Antibody Fv mutants against a BrnT family toxin

Target, a bacterial BrnT family toxin: MEVEFDEVKRQQNIDKHGIDLLYGALIFDGLTVEAPDTRNDYGEDRIVAIGFVDDLCIVTVYVQRGSVIRLISTRKGGRRDRRKYEEAISRRGAGA

Starting Fv: VH: EVQLVQSGAEVKKPGESLKISCKGSGYTFTKYFIGWVRQMPGKGLEWMGMIYPRINLTYYSEKFKVQVTISADKSISTAYLQWSSLKASDTAMYYCARAPLSRIGLFEYWGQGTLVTVSS VL: DIVMTQTPLSLSVTPGQPASISCRSSQSLFHKKIPTQLHWYLQKPGQSPQLLIYEVSNRFSGVPDRFSGSGSGTDFTLKISRVEAEDVGVYYCMQTLYSPPTFGQGTKVEIK

Modelled complex:
């Protein structure tokens, strides 16, 4: 899994959230709960992924560009994000 | 103790392929980034890119992105730097180094280096 | 890419005397939410680089207290309070705030 990012976006993410975009890619080490990002028309297919780095809930927005993942934003997940994750994981176990 | 042991020196001709290795020991290999640094003869240090071996997450400096491939085999705790077609300008010392997740890109422990010489 | 400029490029020091190396970045390394990402390495003759100082002023494990770092913004300094024979080599500053990480061109320290 190769990653890339726009340096301006990386700096904006540190300014806003105190988190390096590259750190946000570490959630792909475990199970992620993913959905299309439909908040705006971005002119590209952005995906919102909820996952964990150790015990920390992380939300990463990315775009798949062929074999490369372009990181857009990453933030610490809140209670709603944790709930979405837990509910989705519970459904996968029940539907398996 | 943390050790990074690199493969031996290489003498190659332009157009040949090459894959050099960096074996980590004394720590959990899959919990750290491994990066690569180039030092051309008589020159300074250049950050090339890195890999998080657990998920093969790779990030490259734009300068090196199309020139090399970084990979890892976590079953043998080994990272690799690879060229599909060497150029004379690839003649350099290549170091691998380990970075923690808490300070991404900051190399704390280094391999001994692999000298690559590319000449006609 | 962020350019890191070191001065001087070469330094001859009498044993036991202090040494000072400056590093300037082409953009400020200040950030309100994270520590300043300016680091120092020593490459002794025939050896790989070793980390001396991270985040401006923190000595890495096993580094003698004669090494100290300071600075902010664009201007940083590495000081060696009393140079010893084992301190000879090339010193590099490095920034990791902007991608890609970049090194200074190096400062060669030798004993005269």
């Amino acid at each position: 899994m190769e990653v890339e990012f726009d340096e301006v976006k990386r700096q904006q993410n540190i300014d806003k959230h105190g988190i390096d975009l590259l750190y946000g890619a570490l959630i792909f080490d475990g199970l992620t709960v993913e959905a299309p990002d439909t908040r705006n028309d971005y002119g590209e297919d952005r995906i919102v992924a909820i996952g964990f780095v150790d015990d920390l809930c992380i939300v990463t927005v990315y775009v798949q560009r062929g074999s490369v993942i372009r990181l857009i934003s990453t933030r610490k997940g809140g209670r709603r994000d944790r709930r979405k994750y837990e509910e989705a994981i519970s459904r996968r176990g029940a539907g398996a | 103790e943390v050790q990074l042991v690199q493969s031996g020196a290489e003498v190659k001709k332009p157009g040949e392929s090459l894959k050099i290795s960096c074996k980590g020991s004394g720590y959990t290999f899959t919990k750290y980034f491994i990066g690569w640094v180039r030092q051309m003869p008589g020159k300074g240090l250049e950050w090339m890119g890195m890999i998080y071996p657990r998920i093969n997450l790779t990030y490259y400096s734009e300068k090196f992105k199309v020139q090399v491939t970084i990979s890892a085999d976590k079953s043998i705790s080994t990272a690799y730097l690879q060229w599909s077609s060497l150029k004379a300008s690839d003649t350099a010392m290549y170091y691998c180094a380990r970075a923690p997740l808490s300070r991404i890109g900051l190399f704390e422990y280094w391999g001994q280096g692999t000298l690559v010489t590319v000449s006609s | 890419d962020i350019v890191m400029t070191q001065t001087p490029l070469s330094l001859s020091v009498t044993p036991g005397q202090p040494a000072s190396i400056s590093c300037r970045s082409s953009q400020s390394l200040f950030h309100k939410k994270i520590p300043t990402q300016l680091h120092w390495y020593l490459q002794k003759p025939g050896q790989s680089p070793q980390l001396l100082i991270y985040e401006v002023s923190n000595r890495f494990s096993g580094v003698p207290d004669r090494f100290s770092g300071s600075g902010s913004g664009t201007d940083f300094t590495l000081k060696i309070s009393r140079v010893e024979a084992e301190d000879v080599g090339v010193y590099y500053c490095m920034q990791t705030l902007y991608s890609p990480p970049t090194f200074g061109q190096g400062t060669k320290v030798e004993i005269k």

The site includes the toxin's N-terminal stretch, a polar helical face from Glu7 to Lys16, and a largely hydrophobic patch from Leu22 to Phe28, bordered by Asp29. Binder residues are marked HC (heavy chain) or LC (light chain) and numbered sequentially along each chain; unmarked residues are the target's. All structures and binding outcomes here are computed predictions, not measurements. Each mutant is built on and compared with the current lead, initially the starting Fv.

How is binding affected by HC Y59M? Result: Negatively, in the prediction. This CDR-H2 tyrosine rests against Val3, Phe5 and Leu22. The mutant cannot be placed reliably, but a flexible methionine plausibly covers that surface less well than a ring.

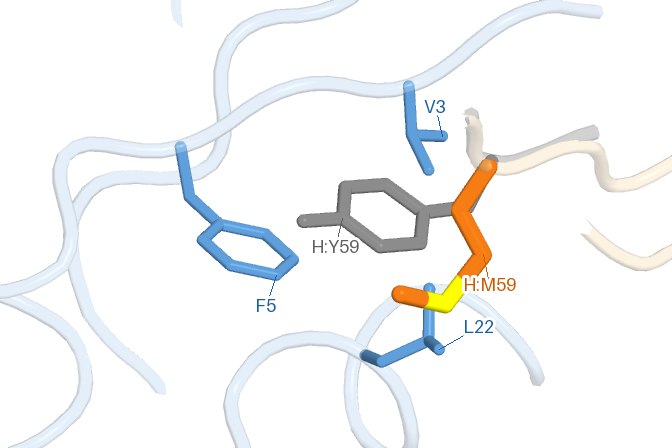
HC Y59M overlaid on the earlier pose by Val3, Phe5 and Leu22, with the old side chain gray, the new orange and the target blue. These views use one predicted model apiece and draw its polar contacts as dashes; the text counts only contacts that most of the models share.

If HC Y52N were made, would binding suffer? Result: Yes, predicted binding would suffer greatly. The CDR-H2 tyrosine lies against Leu26. Small, polar asparagine probably cannot replace that contact, though the mutant's pose is uncertain.

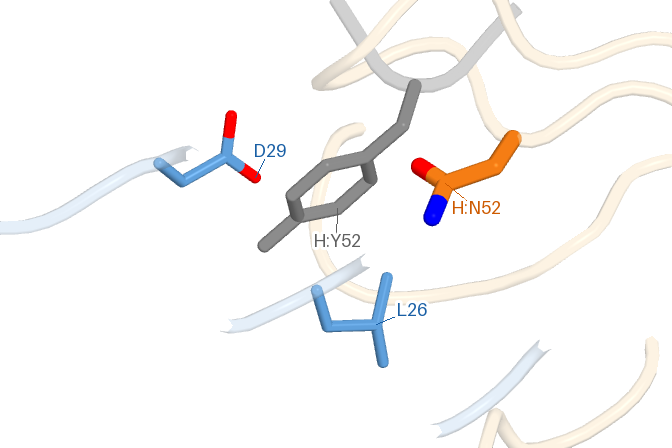
HC Y52N with Leu26 and Asp29.

Is HC L57D harmful or helpful? Result: Very harmful, as modelled. This CDR-H2 leucine touches Val3 and Ala25. No dependable pose emerges for aspartate; burying a charge between nonpolar side chains is the likely cost.

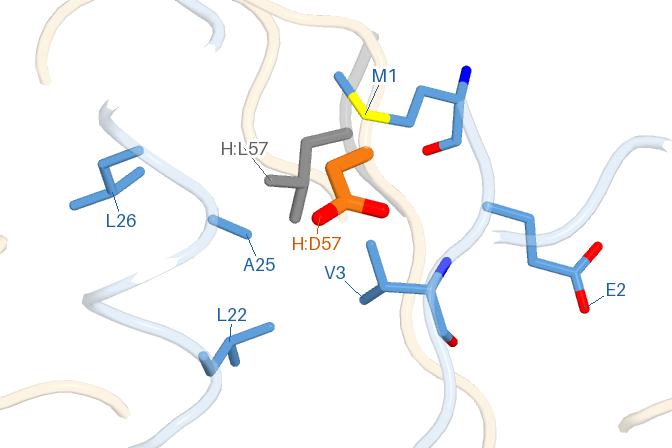
HC L57D overlaid on the earlier pose near Val3 and Ala25.

What does HC I55D do to binding? Result: It is predicted to weaken it sharply. The CDR-H2 isoleucine nestles among Met1, Phe28 and Asp29. The mutant's placement is unclear, but aspartate would presumably give up hydrophobic contact and repel Asp29.

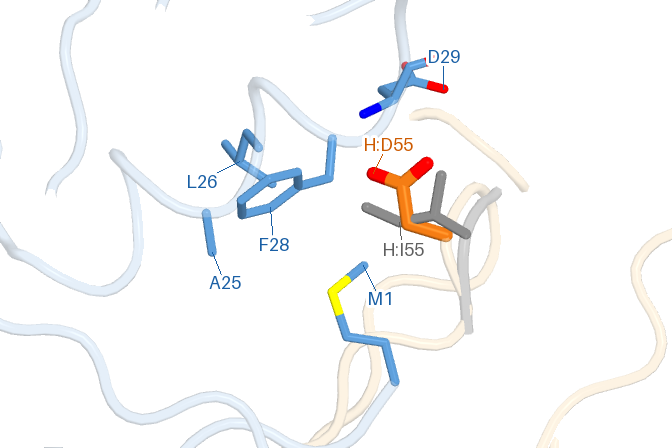
HC I55D overlaid on the earlier pose near Met1, Phe28 and Asp29.

Would binding suffer with LC K33F? Result: Yes, it is expected to. The CDR-L1 lysine hydrogen-bonds to the backbone of Asp15 and Lys16 and touches Asp15 and Gly18. Phenylalanine keeps only a contact with Asp15, suggesting that a nonpolar ring suits this polar edge poorly.

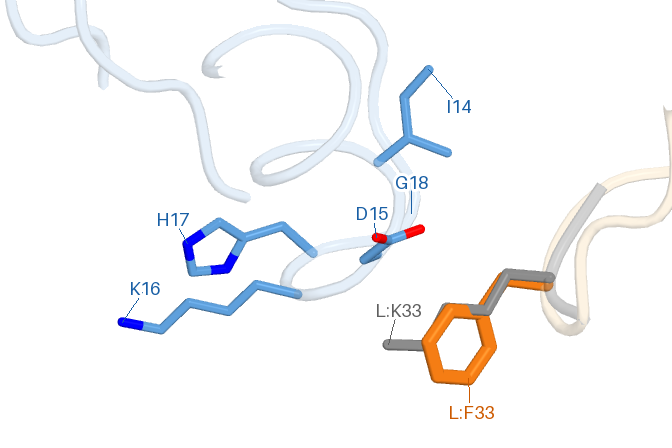
LC K33F with Asp15, Lys16 and Gly18.

Does LC H31N hurt or help? Result: It helps predicted binding greatly, and this mutant becomes the current lead. The CDR-L1 histidine touches Ile14 and hydrogen-bonds to Asp15. Asparagine keeps just the bond, while HC Tyr52 gains contact with Asp29. A compact amide may fit more easily, but the contacts hardly explain so large a gain.

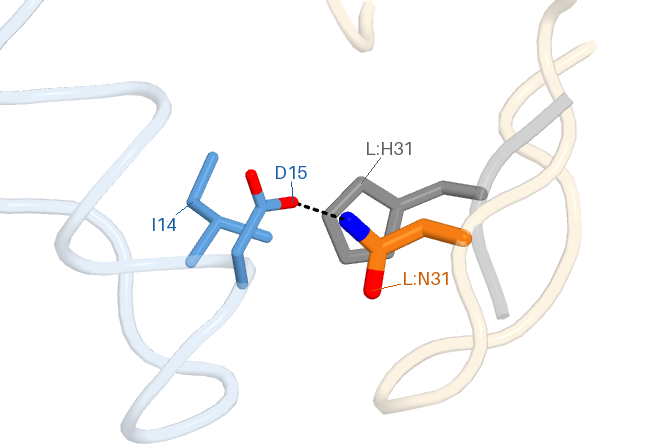
LC H31N with Ile14 and Asp15.

How is binding affected by HC R54S? Result: Positively, as computed, so the edit joins the current lead. In CDR-H2, arginine's salt bridge with Asp29 gives way to a serine hydrogen bond. HC Ile55 gains a backbone bond to Met1, while HC Tyr59 leaves Val3 and HC Tyr60 leaves Glu2. Serine may satisfy Asp29 without the cost of immobilizing a long side chain.

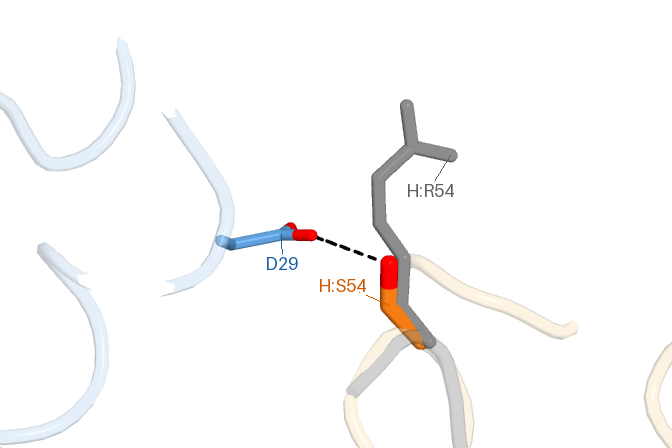
HC R54S with Asp29.

If HC I55M were made, would binding suffer? Result: No, it is predicted to hold steady, and the current lead stands. Methionine keeps Phe28 and Asp29 and reaches Ala25 and Leu26, but the loop loses its backbone bonds to Met1. The gains and losses seem to cancel.

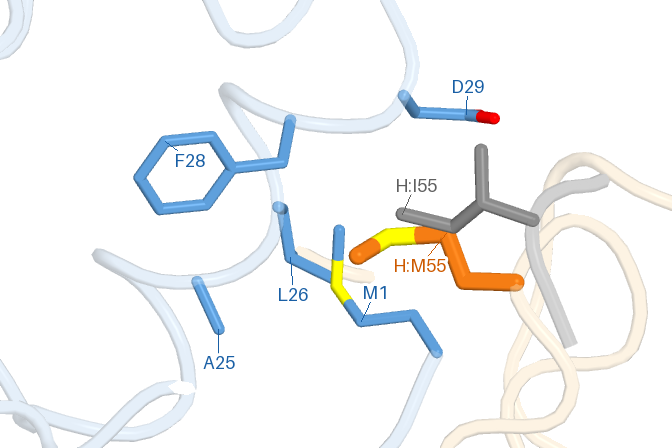
HC I55M with Met1, Ala25, Leu26, Phe28 and Asp29.

Is HC T58Y with LC K32N/K33Q harmful or helpful? Result: Neither, in the prediction, so none is kept. Replacing the CDR-H2 threonine, tyrosine retains a backbone bond to Met1, adds one to Val3 and leans on Met1 and Glu2, while HC Ile55 loses its Met1 bond. LC Asn32 only grazes Asp15, as lysine does. LC Gln33 stays against Asp15 and Gly18 without bonding to Lys16, so that bond may be dispensable.

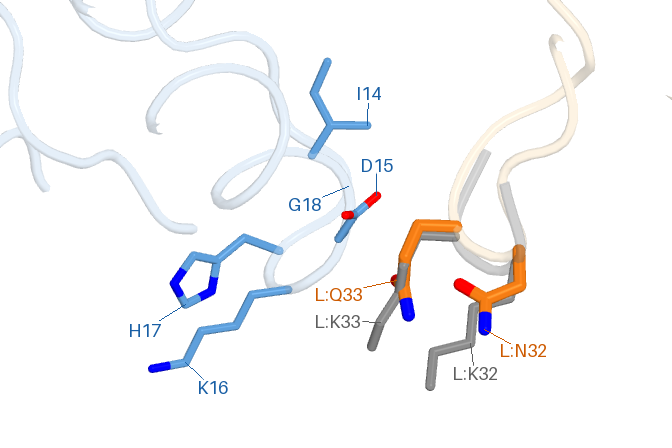
LC K32N/K33Q with Asp15, Lys16 and Gly18.

How does HC T58Y alone affect binding? Result: Hardly at all, as modelled, and it is not kept. Tyrosine makes the same new contacts, but HC Ile55 lets go of Met1. One grip on the N-terminus apparently replaces another.

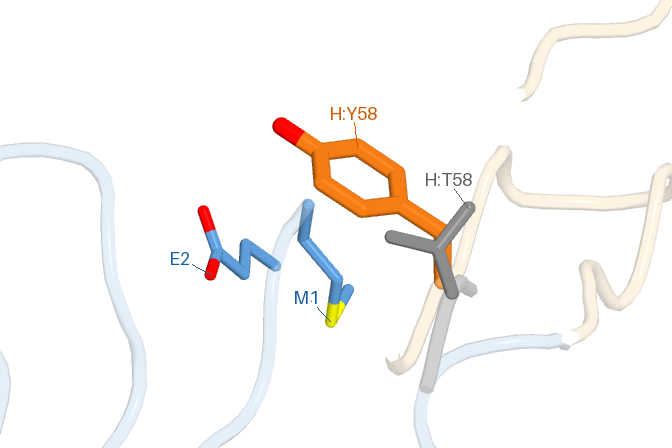
HC T58Y with Met1 and Glu2.

Would binding suffer with HC N56S/L101T/I104F? Result: No, computed binding stays level, and the current lead is unchanged. HC Ser56 preserves asparagine's backbone bond to Met1. In CDR-H3, HC Thr101 touches Leu26 as leucine does, and HC Phe104 keeps Leu22 while trading Tyr23 for Arg10 and Asp20. These positions seem tolerant, at least in combination.

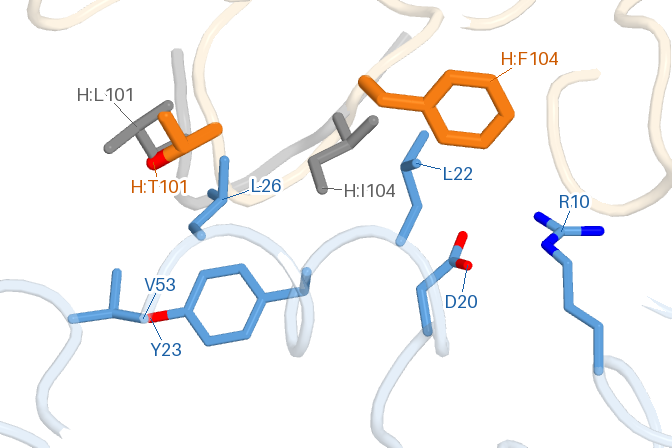
HC L101T/I104F with Arg10, Asp20, Leu22, Tyr23 and Leu26.

Is LC Y98S harmful or helpful? Result: Neither, by prediction, so tyrosine stays. The CDR-L3 ring lies against Gln11, whereas serine hydrogen-bonds to Glu7. The new polar bond may offset the lost packing.

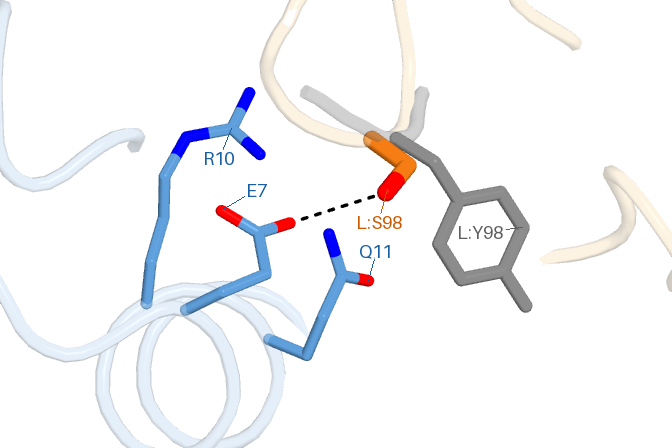
LC Y98S with Glu7 and Gln11.

How is binding affected by HC Y52K? Result: It isn't, really, as computed, and the edit is left behind. Tyrosine here touches Leu26 and hydrogen-bonds to Asp29; lysine keeps Leu26 and forms a salt bridge with Asp29. Its long hydrocarbon stem may supply the reach that asparagine lacks, though the two are tested in different leads.

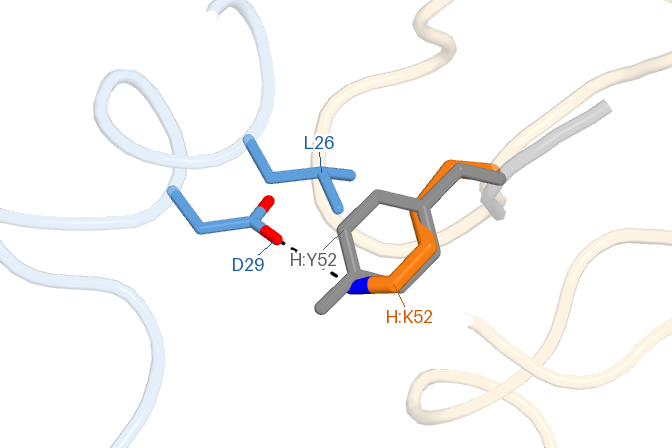
HC Y52K with Leu26 and Asp29.

If HC S54R/T58K and LC T96S were made, would binding suffer? Result: Yes, severely, in the prediction. HC Arg54 restores the Asp29 salt bridge, HC Lys58 adds a backbone bond to Val3, and LC position 96 in CDR-L3 just brushes Arg10 either way. HC Phe33 loses Leu26, and HC Ile55 its Met1 bond. Arginine is a suspect given its earlier showing, but this mutant cannot separate the edits.

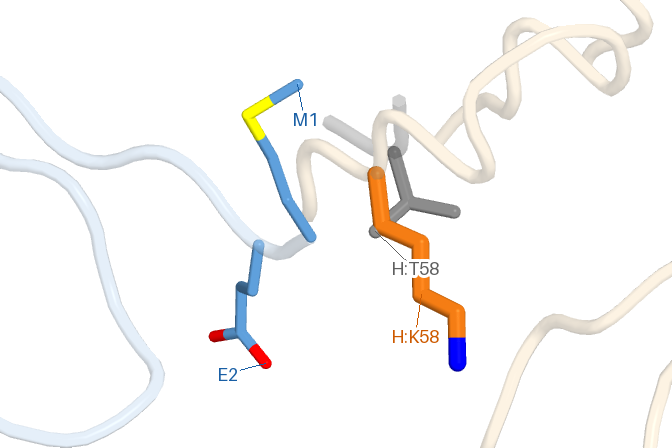
HC T58K with Met1 and Glu2.

Does HC I55L/L101P with LC S99W hurt or help? Result: It is predicted to help, and all three edits enter the current lead. HC Leu55 adds Leu26 to isoleucine's contacts, and HC Pro101 touches Tyr23 as well as Leu26. In CDR-L3, LC Trp99 keeps serine's backbone bond to Glu7 while spreading over Phe5, Arg10 and Leu22. Broader hydrophobic coverage probably outweighs losses such as the bond from HC Tyr52 to Asp29, though no single edit can be credited.

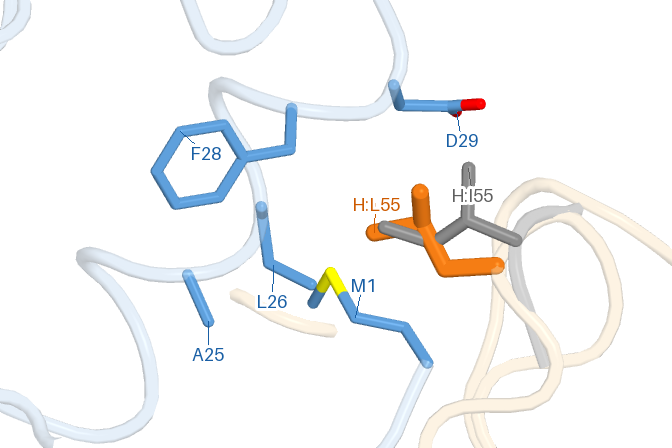
HC I55L with Met1, Leu26, Phe28 and Asp29.

How does binding respond to HC K31H/N56V/Y59I? Result: It weakens, as modelled. Histidine in CDR-H1 forfeits lysine's salt bridge with the target's Asp54, while HC Val56 keeps the backbone bond to Met1. HC Ile59 still touches Phe5 and Leu22 but loses Val3 and tyrosine's hydrogen bond to the Leu22 backbone. Losses at either site could be responsible.

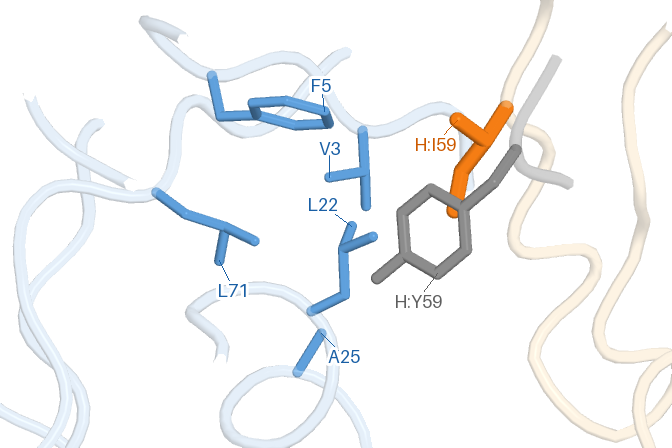
HC Y59I with Val3, Phe5 and Leu22.

Would binding suffer with LC Y98L? Result: Yes, a large drop is predicted. Leucine touches Gln11 as tyrosine does, but LC Trp99 loses Phe5 and HC Tyr59 loses its bond to Leu22, despite gains elsewhere. Since serine is tolerated in an earlier lead, this position may prefer a polar group; the contacts leave the size of the drop unexplained.

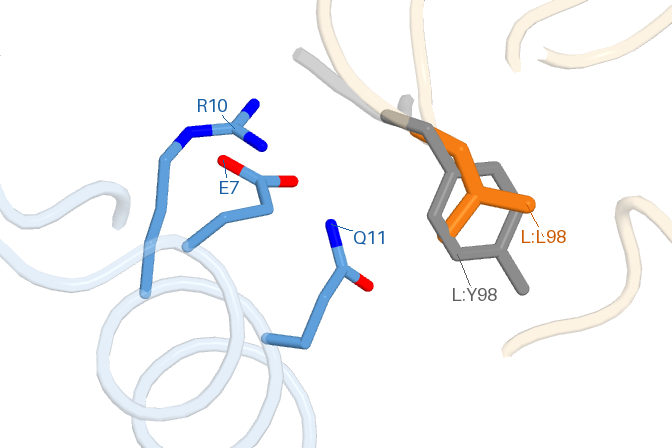
LC Y98L with Glu7, Arg10 and Gln11.

The best design overall carries HC R54S/I55L/L101P and LC H31N/S99W. It is predicted to bind far better than the start, through a confidently modelled interface.

Final Fv: VH: EVQLVQSGAEVKKPGESLKISCKGSGYTFTKYFIGWVRQMPGKGLEWMGMIYPSLNLTYYSEKFKVQVTISADKSISTAYLQWSSLKASDTAMYYCARAPPSRIGLFEYWGQGTLVTVSS VL: DIVMTQTPLSLSVTPGQPASISCRSSQSLFNKKIPTQLHWYLQKPGQSPQLLIYEVSNRFSGVPDRFSGSGSGTDFTLKISRVEAEDVGVYYCMQTLYWPPTFGQGTKVEIK

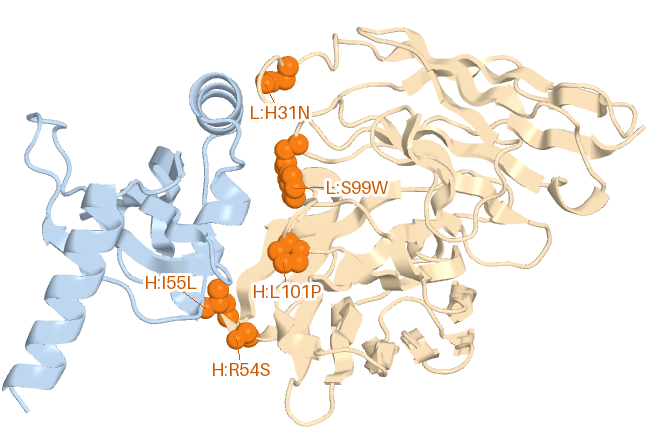
The final complex, with the target pale blue, the binder pale orange and side chains that differ from the start as orange spheres.

Against this toxin, the predictions favor a hydrophobic center built on CDR-H2: HC Leu55 against Met1, Leu26 and Phe28, HC Leu57 against Met1 and Val3, and HC Tyr59 across Val3, Phe5 and Leu22. HC position 52 does best with a side chain that reaches Leu26, such as tyrosine or lysine. HC Pro101 and LC Trp99, favored as a set with HC Leu55, extend the coverage.

Around that center, they favor small hydrogen-bonding partners for the target's acids, LC Asn31 for Asp15 and HC Ser54 for Asp29. They also lean toward lysine or glutamine at LC position 33, tyrosine or serine at LC position 98 and, less certainly, HC Lys31 facing the target's Asp54. They argue against aspartate at HC positions 55 and 57, asparagine at HC position 52, arginine at HC position 54, removing the ring of HC Tyr59, and purely nonpolar side chains at LC positions 33 and 98.